# Nanobody replacements against a bacterial Tudor domain-containing protein

Target, a bacterial Tudor domain-containing protein (possibly one domain of it): MKSLSLAAKAMIMAAACIVPASAMAQEVGDWVLSPWRGSSVFYPGVVESRSGSVITVRFDDGDVETRQADTVVPFDWQAGSRISCAWSDGKWYKATIRSIAADGYTMQIRYDDDGTVENTNTGRCRTR

Starting nanobody, numbered sequentially along the chain: ELQLVESGGGLVQAGGSLTVSCAASGFTFGLYAMGWSRQAPGKERELVAMIRGSNQKFYADTVEGRFTISRDNAKNTLYLQMNSLKPEDTAMYYCVAIDVLKLAILNEEDYYWGQGTQVTVSG

Predicted structure:
Amino acid sequence: MKSLSLAAKAMIMAAACIVPASAMAQEVGDWVLSPWRGSSVFYPGVVESRSGSVITVRFDDGDVETRQADTVVPFDWQAGSRISCAWSDGKWYKATIRSIAADGYTMQIRYDDDGTVENTNTGRCRTR
Amino acid sequence: ELQLVESGGGLVQAGGSLTVSCAASGFTFGLYAMGWSRQAPGKERELVAMIRGSNQKFYADTVEGRFTISRDNAKNTLYLQMNSLKPEDTAMYYCVAIDVLKLAILNEEDYYWGQGTQVTVSG
């Protein structure tokens, strides 16, 4: 597998190249990872609507927030991704995705500390 | 009203390939997650592939590596390319769609369904 991200240079605000790469991942219907309010961790959600540079994100847990489109990144979780998930006690624990089902939401995860395997969904998980 | 019409099913030998298509109408194509569900005789329905957003694709473990979902937004058409077919892939294949604004947990009652196209893998 090779990377071809020549467009990655467009993330530099000083680049002379007029390539608005930031708009590529934020079409209505796109699945993204987004902060919630001021959070440093990112949560999965879908772009529900867009008006210019402003998007509304509907998070997989049902929350909704309006924010600038350049504050989100494409959803990229896959088997092997390292994330945090909420256990039944309501606390967040480091986990690794074992598989994502065909619906893109349902996941099997393994908690890093004790190896427990759980069936869960993206709405109960966030970036580390 | 949203309509989903499948085509391209048929009889194919084990190890062969087949592409099924789904023509969609009556909605803005990008506002729906779209995919394929299948049901073999006497079995429960199985969601086998879904595409959402620009090009985010997901597959059931039973088909990953063999099936490829894609869509052509200009034609409002969804495709499923099925390679290395096995007799176990014999099923009615349904095009499905769900509004991306529906909350988190997918519920089969919330999907829109086509009429299905039969794929039969012999040998």

All structures and binding outcomes here are computed predictions, with no experiments behind them.

## Variant 1: G30R

Does G30R in CDR1 reduce binding to the target?

Prediction: No, it increases predicted binding. Like the glycine it replaces, binder Arg30 only grazes target Val28 and Gly29 in this model, so the contacts do not explain the gain. G30R joins the baseline.

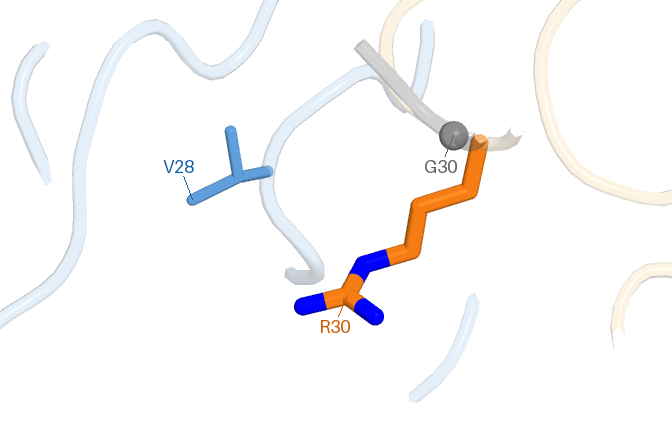
G30R near target Val28, with the old side chain in gray, the new one in orange and the target in blue. These views use one predicted model apiece and draw its polar contacts as dashes; the discussion ignores those that don't recur across predictions.

## Variant 2: A104G

Is A104G in CDR3 likely to make the binder stickier?

Prediction: No, binding is expected to stay about the same. Binder Ala104 rests against target Tyr105, which glycine hardly reaches, suggesting that the methyl group adds little. The baseline keeps Ala104.

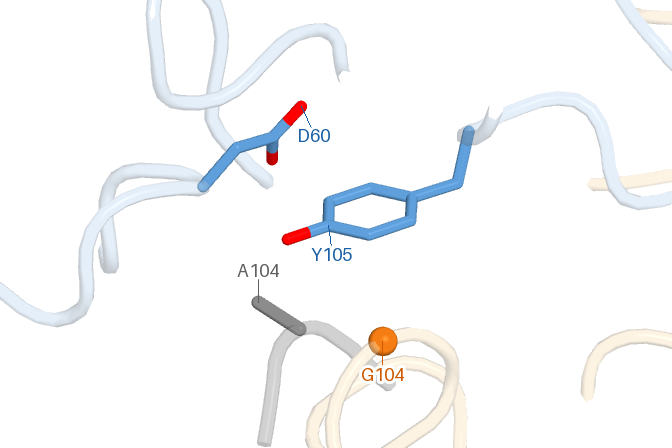
A104G with target Asp60 and Tyr105.

## Variant 3: F58V

Could you let me know whether F58V in CDR2 is likely to hurt the interaction?

Prediction: Yes, the modelled interaction suffers greatly. Binder Phe58 lies against target Trp31, Phe75, Ile100, Ala102 and Gly104. The shorter valine keeps the last three but misses both aromatic residues, a likely cause of the drop. Elsewhere, binder Leu101 leaves target Val46, and binder Ser54 gains a backbone hydrogen bond to target Asp30. Phe58 stays.

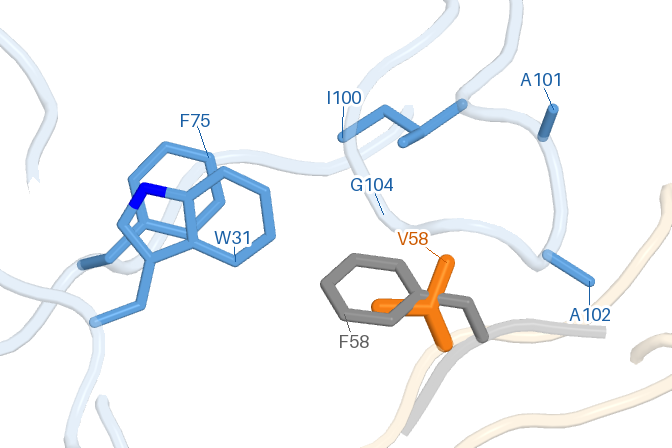
F58V with target Trp31, Phe75, Ile100, Ala102 and Gly104.

## Variant 4: Q56N and L103I

Do Q56N in CDR2 and L103I in CDR3 together improve or worsen binding?

Prediction: They improve computed binding. Binder Asn56, one carbon shorter than glutamine, still rests on target Trp31, but its hydrogen bond moves from the Trp31 backbone to that of target Phe75. Binder residue 103 only brushes target Asp103 and Tyr105, before and after. Binder Arg52 also gains packing and a hydrogen bond to the backbone at target Gly104. Neither replacement can be credited alone, and both join the baseline.

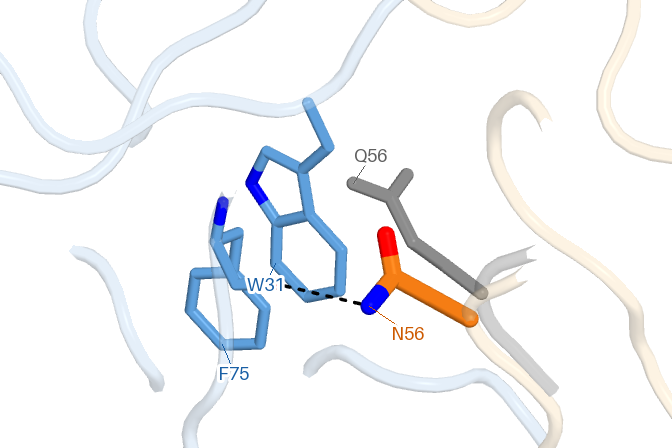
Q56N with target Trp31 and Phe75.

## Variant 5: F58R

Does F58R reduce binding to the target?

Prediction: Yes, predicted binding falls sharply. The binder's new arginine keeps target Ile100 and Ala102 and hydrogen-bonds to the backbone of Trp77, but loses Trp31 and Gly104. The binder shifts, and its Asn56 loses the bond to target Phe75. New contacts from binder Ser54 to target Asp30 and binder Ile103 to target Asp103 do not compensate. A charged side chain probably suits this largely nonpolar patch poorly. Phe58 stays.

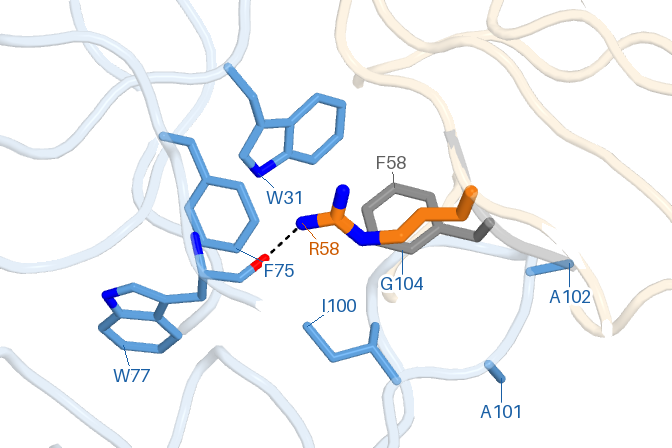
F58R with target Trp31, Trp77, Ile100, Ala102 and Gly104.

## Variant 6: R30I and N56I

Are R30I and N56I likely to make the binder stickier?

Prediction: No, it is expected to be far less sticky. In the current baseline, binder Arg30 lies against target Glu27, hydrogen-bonds to the Val28 backbone and forms a salt bridge with Asp30. Isoleucine merely skims Val28 and Gly29. Binder Ile56 contacts target Trp31 and Phe75, but its side chain cannot hydrogen-bond. Lost polar contacts probably explain the drop, though each replacement's share is unknown. Neither is kept.

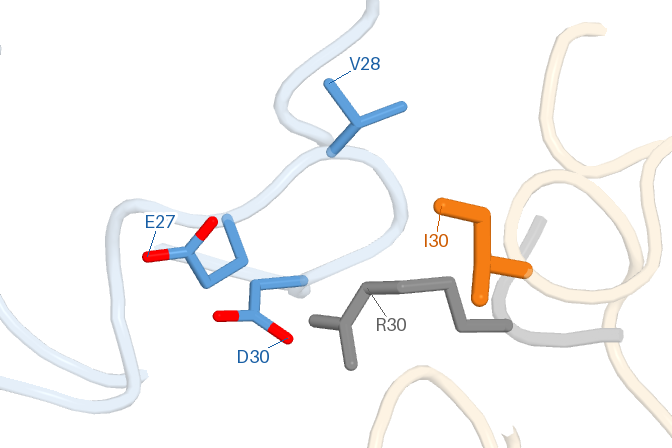
R30I with target Glu27, Val28 and Asp30.

## Variant 7: F58L

Could you tell me whether F58L is likely to hurt the interaction?

Prediction: Yes, it is predicted to hurt badly. Binder Phe58 sits against target Trp31, Ile100, Ala102 and Gly104. With leucine, the binder cannot be placed reliably, so there are no new contacts to compare. Hydrophobicity alone seems insufficient here, and Phe58 stays.

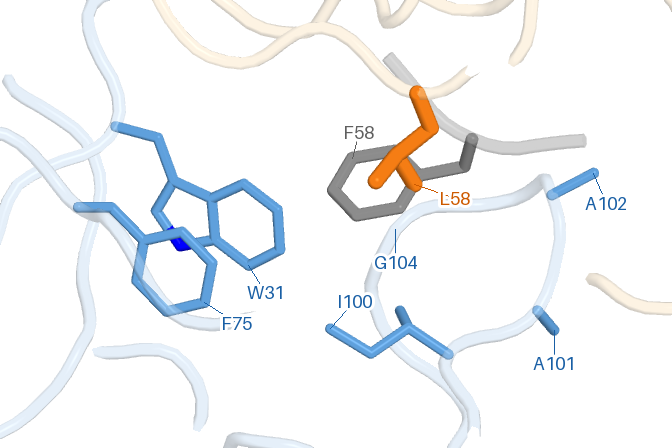
F58L with target Trp31, Ile100, Ala102 and Gly104.

## Variant 8: R30Q and L101I

Do R30Q in CDR1 and L101I in CDR3 improve or worsen binding?

Prediction: Neither; computed binding is about level. Binder Ile101 meets target Glu48 and Arg58, as leucine does. Binder Gln30 gives up arginine's salt bridge, hydrogen bond and packing, and only grazes target Val28 and Gly29. Those arginine contacts may therefore be dispensable, which hints, without proof, that N56I is the costlier replacement in variant 6. The baseline is unchanged.

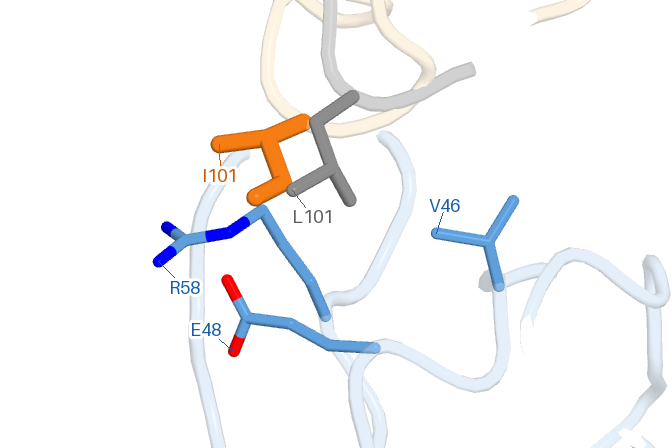
L101I with target Val46, Glu48 and Arg58.

## Variant 9: R30F and F58L

Do R30F and F58L together reduce binding?

Prediction: Yes, they greatly reduce predicted binding. No dependable model of the complex emerges, so the fate of the contacts made by binder Arg30 and Phe58 is unknown. F58L alone already causes a large drop, leaving the effect of R30F unclear. Neither is carried forward.

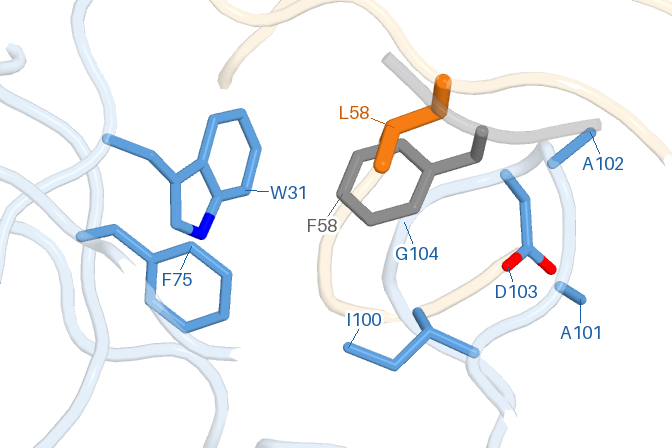
F58L with target Trp31, Ile100, Ala102, Asp103 and Gly104.

## Variant 10: F58M and V100P

Are F58M in CDR2 and V100P in CDR3 likely to make the binder stickier?

Prediction: No, the modelled binder is much less sticky. Binder Met58 retains target Ile100, Ala102 and Gly104 but loses Trp31, while binder Pro100 loses valine's contact with target Val46. Binder Asn56 no longer bonds to target Phe75, although binder Ser54 gains a backbone hydrogen bond to target Asp30. Either replacement could be responsible, and neither is kept.

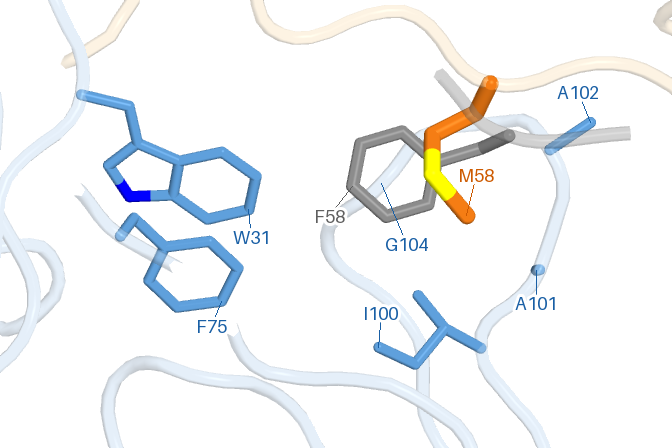
F58M with target Trp31, Phe75, Ile100, Ala102 and Gly104.

## Variant 11: G53S

Is G53S in CDR2 likely to hurt the interaction?

Prediction: No, the predicted interaction stays about the same. Glycine and serine both make only glancing contact with target Gly29 and Asp30. Binder Arg52 loses its packing and hydrogen bond at target Gly104, suggesting that these are not essential. The baseline keeps Gly53.

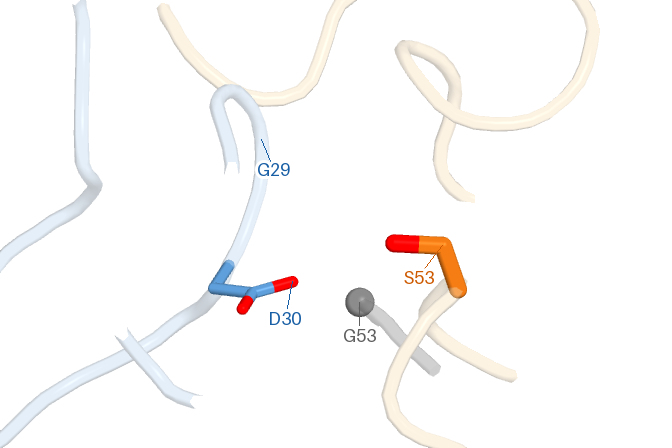
G53S with target Gly29 and Asp30.

## Variant 12: F58V

Does F58V improve or worsen binding now that the baseline carries Q56N and L103I?

Prediction: It worsens computed binding by a wide margin. Binder Val58 again holds target Ile100, Ala102 and Gly104 but misses Trp31. Binder Asn56 also loses target Trp31 and its bond to Phe75. Binder Val100 and Ile103 now touch that tryptophan, but apparently cannot stand in for the lost contacts. Phe58 stays.

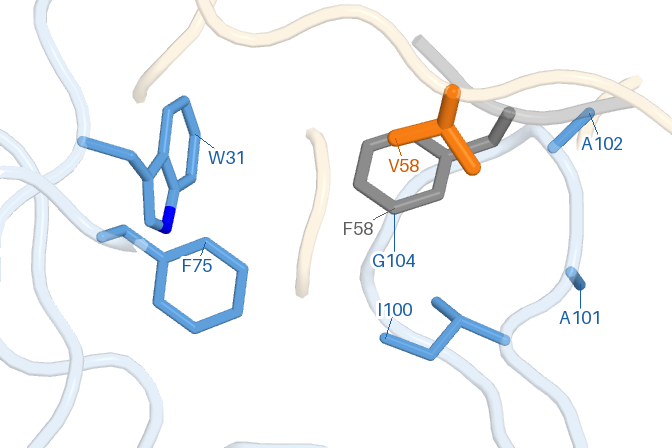
F58V with target Trp31, Phe75, Ile100, Ala102 and Gly104.

## Variant 13: S54A

Does S54A in CDR2 reduce binding to the target?

Prediction: No, predicted binding holds. Binder Ser54 hydrogen-bonds to target Asp30, whereas alanine lacks the hydroxyl and makes no lasting contact. The bond seems to add little, perhaps because water can satisfy the same groups. The baseline keeps Ser54.

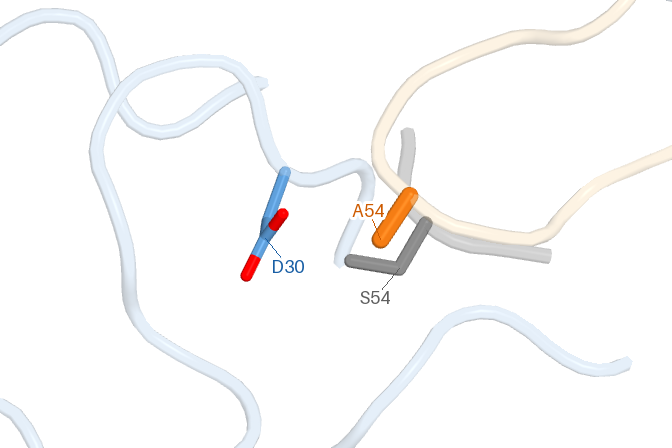
S54A with target Asp30.

## Variant 14: V100A

Is V100A in CDR3 likely to make the binder stickier?

Prediction: Yes, it is expected to be stickier. Binder Ala100 keeps valine's contact with target Val46, and binder Ile103 now settles against target Tyr105. The smaller side chain may let the loop fit more closely. V100A joins the baseline.

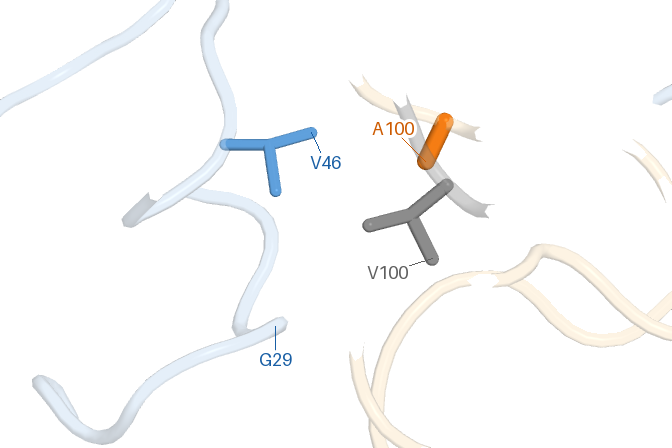
V100A with target Gly29 and Val46.

## Variant 15: N55T

Could you let me know whether N55T in CDR2 is likely to hurt the interaction?

Prediction: No, the modelled interaction is about the same. Neither asparagine nor threonine at binder position 55 touches the target consistently, which fits the neutral result. The baseline keeps Asn55.

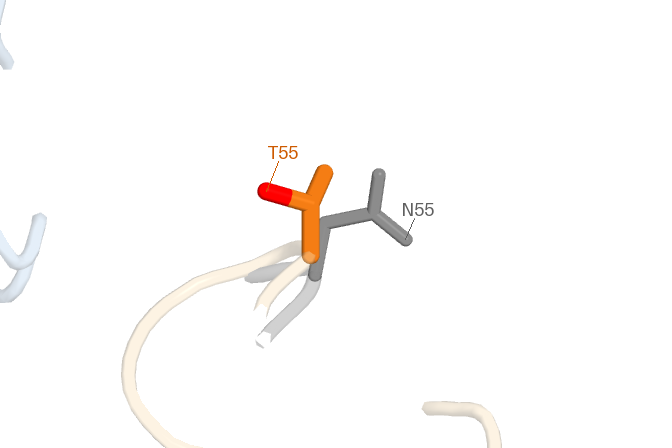
N55T, with no target residue close enough to be drawn.

## The design with G30R, Q56N, V100A and L103I

Variant 14 is the best design overall. Its predicted binding is far better than the starting nanobody's, and its interface is modelled with confidence.

Final sequence: ELQLVESGGGLVQAGGSLTVSCAASGFTFRLYAMGWSRQAPGKERELVAMIRGSNNKFYADTVEGRFTISRDNAKNTLYLQMNSLKPEDTAMYYCVAIDALKIAILNEEDYYWGQGTQVTVSG

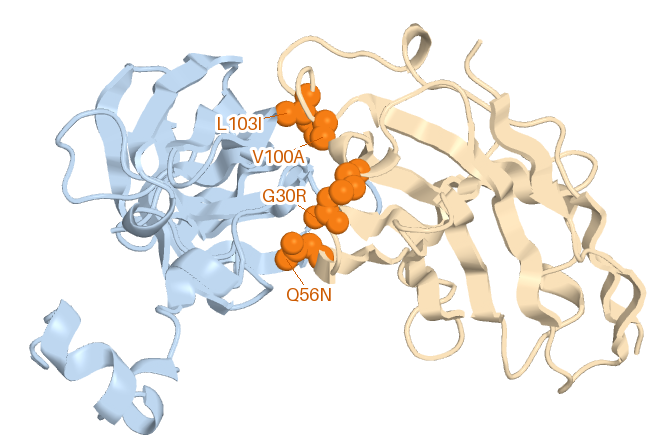
The final complex, with the target in pale blue, the binder in pale orange and side chains that differ from the start as orange spheres.

## What this target wants from a binder

Above all, the predictions favor phenylalanine at binder position 58, where its ring spans target Trp31, Ile100, Ala102 and Gly104. At binder position 56, they favor a small amide that rests on target Trp31 and bonds to the Phe75 backbone, although Asn56 shares its credit with binder Ile103, which ends up against target Tyr105.

At binder position 30, arginine is favored over glycine and pairs with target Glu27 and Asp30, though glutamine is tolerated alongside L101I. Binder position 100 favors a small alanine against target Val46. Binder Leu31, Leu47, Met50, Arg52 and Leu101 complete the interface, but none is tested alone. The modest replacements at binder positions 53, 54, 55 and 104 change little.

The predictions argue against valine, leucine or arginine at binder position 58, and against the pairs F58M with V100P and R30I with N56I.